Shaping a nanobody against L-threonylcarbamoyladenylate synthase

We begin with a 118-residue nanobody that sits against L-threonylcarbamoyladenylate synthase from Seleniivibrio, with CDR3 at the center of the interface and CDR1 and CDR2 in support. All structures and binding effects here are model predictions, and experiments might show otherwise.

Target sequence: MLIAPLRNLSEIFRQALRQGEPVIFPTDTIYGIGAPLSDKKANEKIFEIKGRDRTKPFPVLISSFSQAEELAHFDEHQKKIMDFLWSKGSFTIILKAGKGVEGLYTLDGNIALRVPFMPVLRQIIDKTGAISATSANLSGVEYCGDFKTILNTFKDLVHYYSFQDITGQNSSVIIDLTHPKPILIRGVFDIETLSRI

Starting nanobody: EVQLVESGGGLVQPGGSLRLSCAASDYTFRFYDMGWYRQAPGKGREFVAAIYPGGRTKYADSVKGRFTISRDNSKNTVYLQMNSLRAEDTAVYYCAATLPWDDDTYYWGQGTQVTVSS

Numbering is sequential along each chain and follows no antibody scheme. The binder meets a basic surface with acids: its Asp33 pairs with target Lys56, its Asp103 with target Lys50 and Arg52, and its Asp102 and Asp104 with target Arg186. Binder Phe31 and Leu99 rest on target Ile185, while binder Trp101 lies against target Pro57, Ile94 and Ala112.

1. The binder is altered by T98W/D103F, and its predicted grip on the target loosens. Binder Thr98 only grazes target Lys56, whereas Asp103 forms salt bridges with target Lys50 and Arg52, which phenylalanine cannot do. The variant has no reliable modelled placement, so lost charge and added bulk both remain possible causes. We keep the starting design.

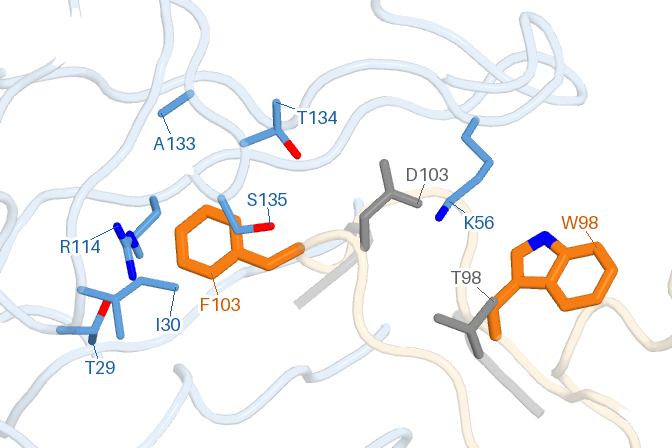
T98W/D103F is shown near target Ile30, Lys56, Arg114 and Ser135, with old side chains gray, new ones orange and target residues blue. Each close-up shows one of several predicted models, with close polar atoms joined by dashes; the text counts only contacts that most of the models share.

2. D33K/D103E is predicted to be unfavorable for binding. Binder residue 33 turns positive where it had paired with target Lys56, and residue 103 keeps its charge but grows longer. Repulsion from Lys56 is a reasonable guess, but again the complex is too uncertain to supply new contacts. The starting design stays.

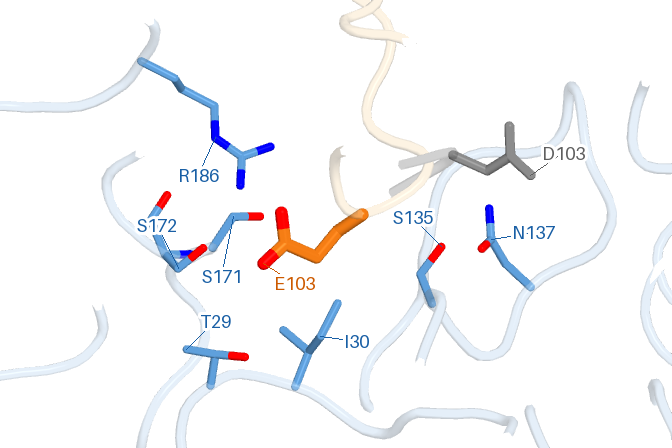
D103E is shown with the variant laid onto the earlier design's pose, near target Ile30, Ser135, Asn137 and Arg186.

3. The F31L/P100A variant is expected to bind more avidly than the best design so far. Binder Leu31 keeps the phenylalanine's contact with target Ile185 but gives up Ile183. Binder Ala100 retains the backbone hydrogen bond to target Lys56 and sheds the proline's contact with target Leu107. Elsewhere, binder Thr28 reaches target Ile185 and binder Arg30 bonds to target His179. Smaller side chains may let the loops settle differently, though we cannot credit either substitution alone. Both are carried forward.

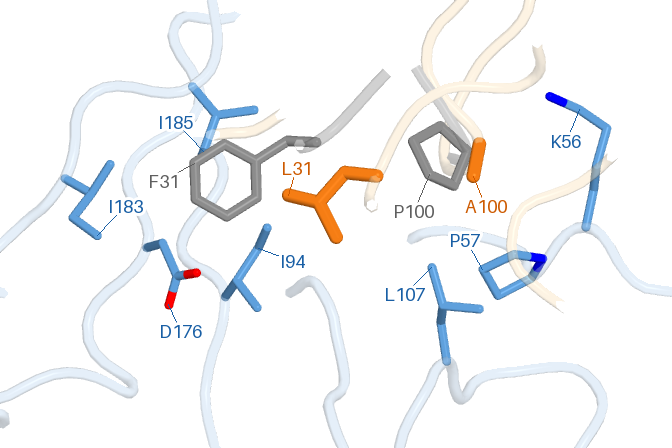
F31L/P100A is shown with target Lys56, Leu107, Ile183 and Ile185.

4. With T28P/Y52N, the binder's computed grip loosens sharply. Binder Pro28 adds target Ile183 to the threonine's contact with Ile185. Binder Asn52 hydrogen-bonds to target Thr55, where the tyrosine had leaned on target Asp53. In CDR3, Asp104 loses its backbone bond to target Tyr143. Removing the aromatic ring or stiffening CDR1 could be responsible, and we keep neither change.

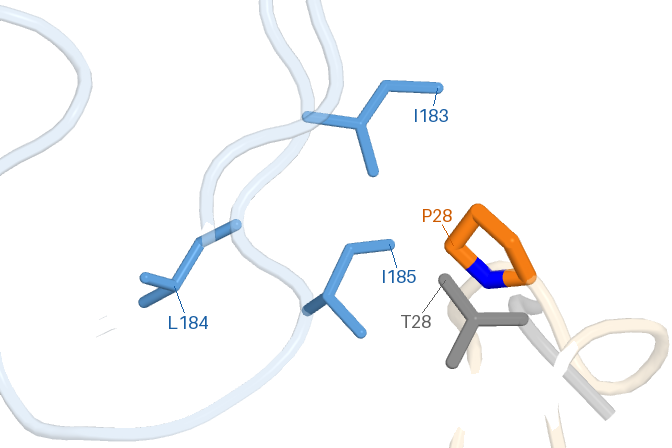
T28P is shown beside target Ile183, Leu184 and Ile185.

5. R30H/D104T is roughly neutral for predicted binding. Binder His30 loses the arginine's links to target Asp176 and His179. Binder Thr104 gives up target Ile30, Ser171 and the salt bridge to Arg186, but keeps its backbone bond to target Tyr143 and now rests against that residue. The pair is not adopted, though it suggests that these salt bridges are dispensable, or that the two changes offset each other.

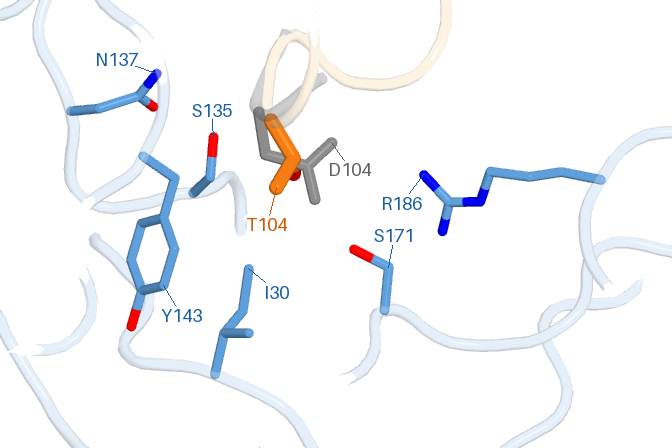
D104T is shown among target Ile30, Tyr143, Ser171 and Arg186.

6. The L31G/Y52H variant is predicted to bind far less avidly than the best design so far. Glycine leaves binder position 31 with no side chain to cover target Ile185, and binder His52 engages target Thr55 instead of Asp53. The backbone bond from binder Ala100 to target Lys56 also disappears. Both variants lacking Tyr52 have fared badly, but each carries another plausible cause. We keep Leu31 and Tyr52.

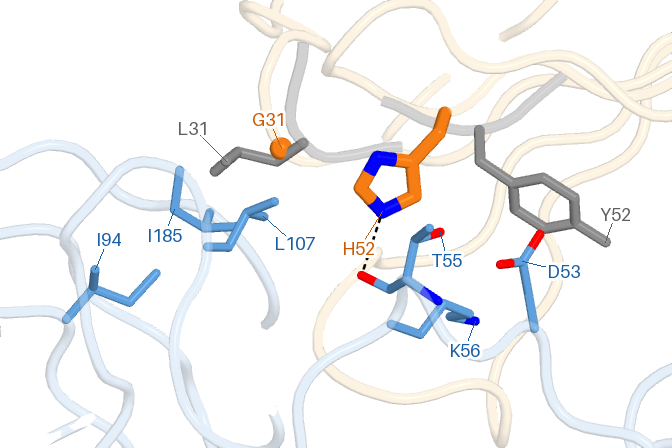
L31G/Y52H is shown with target Asp53, Thr55, Lys56 and Ile185.

7. The binder is altered by G54S/D104A, and its modelled grip tightens. Binder Ser54 touches and hydrogen-bonds to target Thr55, where glycine had no lasting contact. Binder Ala104 surrenders target Ile30, Ser171 and Arg186, yet its backbone holds target Tyr143 and gains a bond to Ser135. The benefit may come from the new hydroxyl, from no longer having to strip water off a carboxylate, or from both. We carry the pair forward.

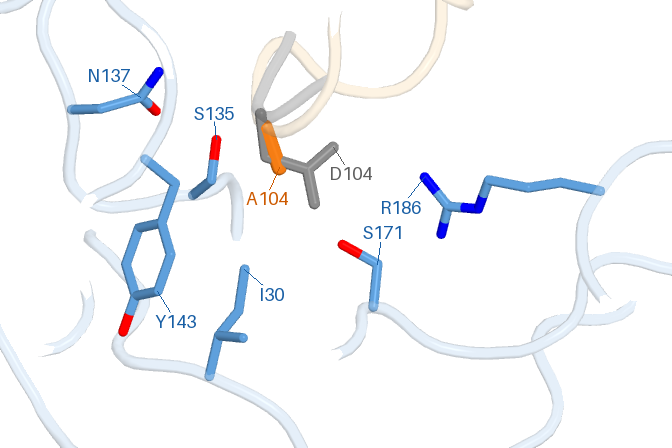
D104A is shown among target Ser135, Tyr143, Ser171 and Arg186.

8. L99I is about neutral for computed binding. Binder Ile99 preserves the backbone bond to target Lys56 and the packing against Ile185, while trading target Arg186 for Ile174. This largely hydrophobic patch seems to accept either isomer, and Leu99 stays.

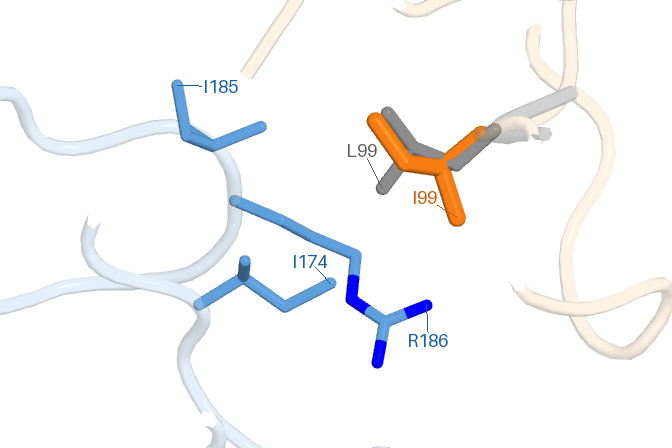
L99I is shown against target Ile174, Ile185 and Arg186.

9. The P53A variant is expected to bind more avidly than the best design so far. Binder Pro53 presses on target Leu107, whereas alanine only brushes it. In CDR3, Asp102 gains a backbone bond to target Lys56, and Asp103 and Ala104 settle against target Ser139 and Tyr143 respectively, although Trp101 loses a backbone bond to target Arg52. Here a single substitution earns the credit, perhaps because easing off Leu107 lets CDR3 seat better. Ala53 is carried forward.

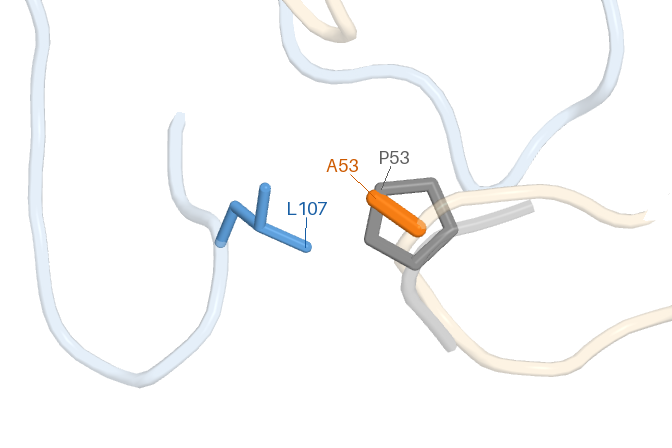
P53A is shown beside target Leu107.

10. T98Q leaves the binder's predicted grip much as it was. Binder Gln98 reaches far enough to hydrogen-bond to target Lys56, which threonine scarcely meets, but binder Asp33 stops packing against that same lysine. One contact may simply replace another around a residue that already has partners. We retain Thr98.

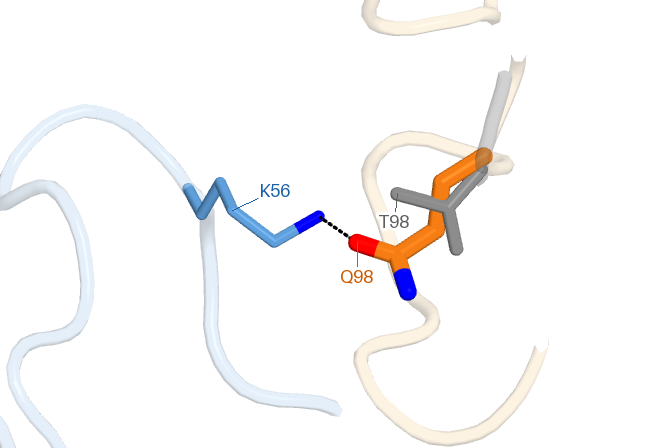
T98Q is shown beside target Lys56.

11. L99I/Y106F is predicted to be essentially neutral for binding. This time binder Ile99 adds target Ile174 while keeping the leucine's contacts. Binder Phe106 still lies on target Gly140, but lacks the hydroxyl that bonded to its backbone and no longer reaches target Glu142. That hydrogen bond appears to contribute little. Neither substitution is adopted.

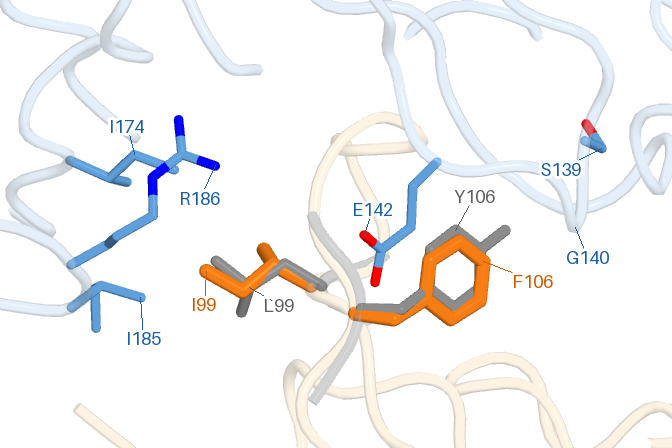
L99I/Y106F is shown with target Gly140, Glu142, Ile174, Ile185 and Arg186.

12. The R56T variant is expected to bind about as well as the best design so far. Binder Arg56 forms a salt bridge with target Asp53 and lies along target Thr55, while the shorter threonine hardly reaches either. Salt bridges open to water often yield little net energy, which may be the case here. Arg56 remains.

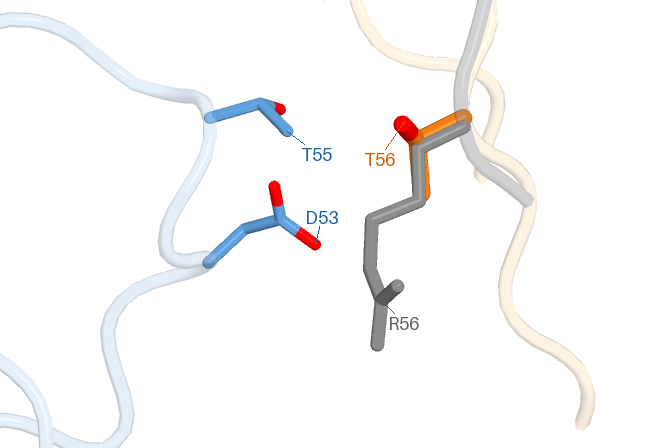
R56T is shown near target Asp53 and Thr55.

13. The binder is altered by T98Q/Y106F, and its modelled grip is about unchanged. Binder Gln98 now only skims target Lys56, as threonine does, so its earlier hydrogen bond looks unreliable. Binder Phe106 again stays on target Gly140 without the hydrogen bond or the contact with Glu142. We leave both substitutions behind.

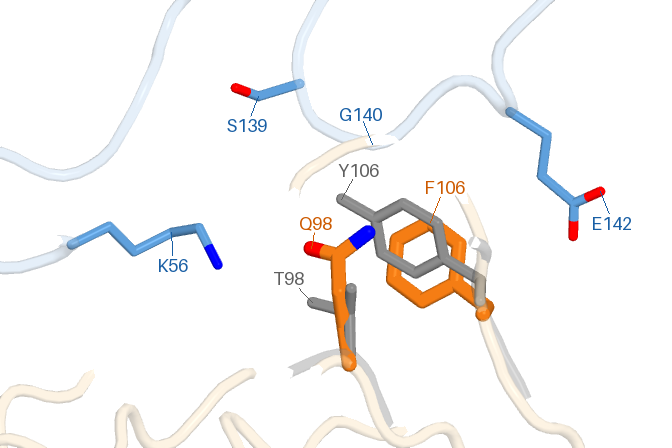
T98Q/Y106F is shown with target Lys56, Ser139, Gly140 and Glu142.

14. D33E/L99N is strongly unfavorable for predicted binding. Despite keeping the charge, binder Glu33 loses the salt bridge to target Lys56. Binder Asn99 holds its backbone bond to that lysine but loses the leucine's packing against target Ile185 and Arg186, and binder Leu31 also leaves Ile185. An overlong acid or a polar amide facing a hydrophobic patch could each be costly. Asp33 and Leu99 stay.

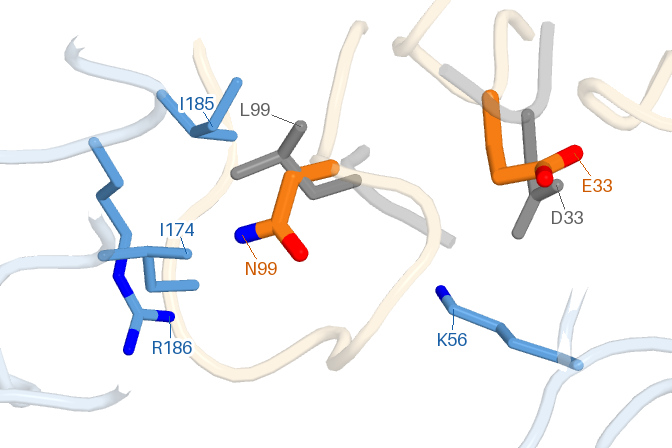
D33E/L99N is shown with target Lys56, Ile174, Ile185 and Arg186.

15. The T28F variant is predicted to bind much as the best design so far does. Binder Phe28 covers target Ile183 as well as Ile185, which threonine already touches, while binder Trp108 loses a hydrogen bond to target Glu142. Extra hydrophobic coverage here brings no clear return, so we keep Thr28.

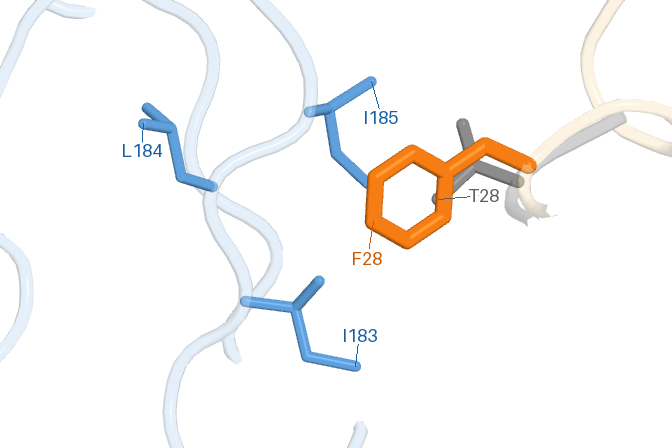
T28F is shown beside target Ile183, Leu184 and Ile185.

16. With A100Q, the binder's computed grip becomes far looser. Binder Gln100 keeps the backbone bond to target Lys56 and adds packing against target Leu107, so the contacts alone do not explain the drop. Crowding or burial of a polar amide is possible, and crowding would fit the earlier gain when proline left this position. Ala100 stays.

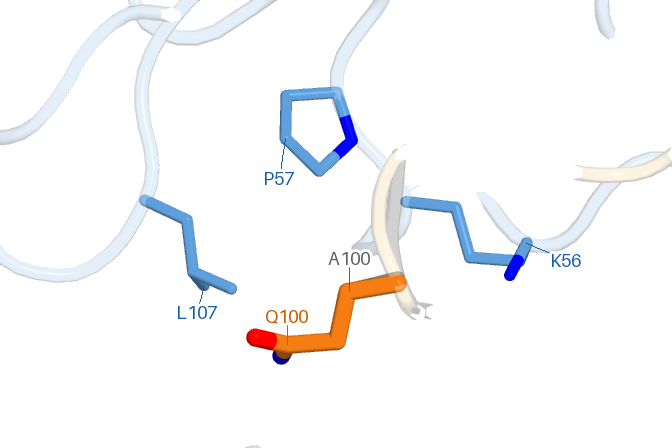
A100Q is shown with target Lys56, Pro57 and Leu107.

17. A53V/T105P is predicted to be unfavorable for binding. Binder Val53 restores packing against target Leu107, and binder Pro105 loses the threonine's faint contact with target Ser171. Binder Trp101 also draws away from target Asn110 and Ile111. Valine may crowd Leu107 as Pro53 seemed to, though the new proline could equally strain CDR3. Neither is kept.

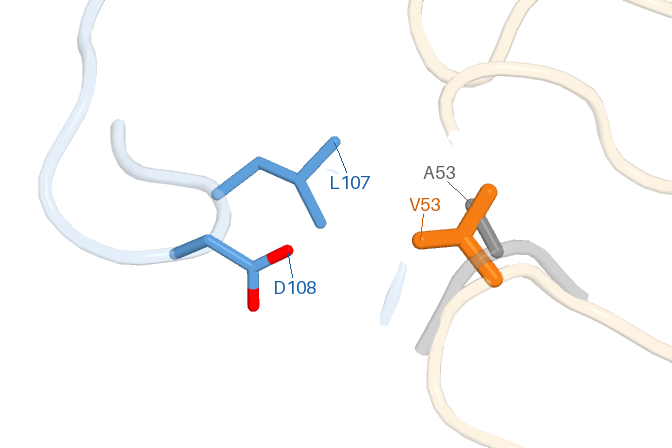
A53V is shown near target Leu107 and Asp108.

The best design overall is therefore variant 9, which carries F31L/P53A/G54S/P100A/D104A. It is predicted to bind far better than the starting design, and its interface is modelled with confidence.

Final sequence: EVQLVESGGGLVQPGGSLRLSCAASDYTFRLYDMGWYRQAPGKGREFVAAIYASGRTKYADSVKGRFTISRDNSKNTVYLQMNSLRAEDTAVYYCAATLAWDDATYYWGQGTQVTVSS

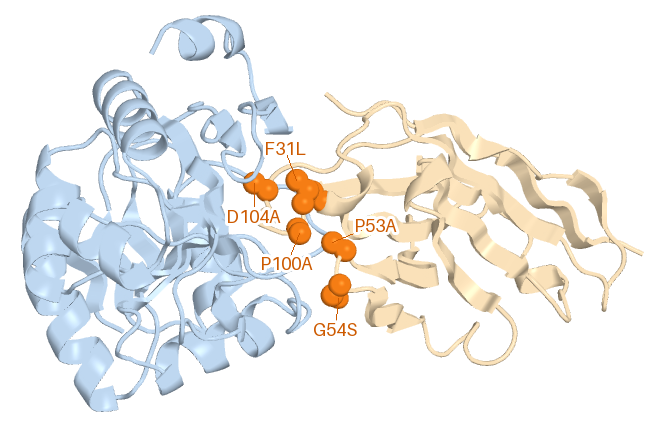
The whole final complex is shown with the target pale blue, the binder pale orange and the side chains that differ from the start as orange spheres.

So what does this target want from a binder? The predictions favor aspartates at binder positions 33 and 103, the first facing target Lys56 and the second target Lys50 and Arg52, with the CDR3 backbone also holding Lys56. They favor covering target Ile185 with leucine at binder position 31 and leucine or isoleucine at 99, and keeping binder Tyr52 against target Asp53 and Lys56. Most of this evidence comes from paired substitutions. Binder Trp101, nestled between target Pro57 and Ala112, and binder Asp102, paired with target Arg186, look central too, though neither is ever varied.

The predictions also favor small residues: alanine at binder positions 53 and 100, beside target Leu107, and the combination of Ser54, which bonds to target Thr55, with Ala104, whose backbone bonds to target Ser135 and Tyr143. The binder tolerates Phe28, Thr56, Gln98 and Phe106 without clear gain. What the predictions suggest avoiding is bulk at 53 or 100, altered charge or length at 33 and 103, and loss of hydrophobic cover over target Ile185. On this surface, an added contact is often worth less than room for the loops to settle.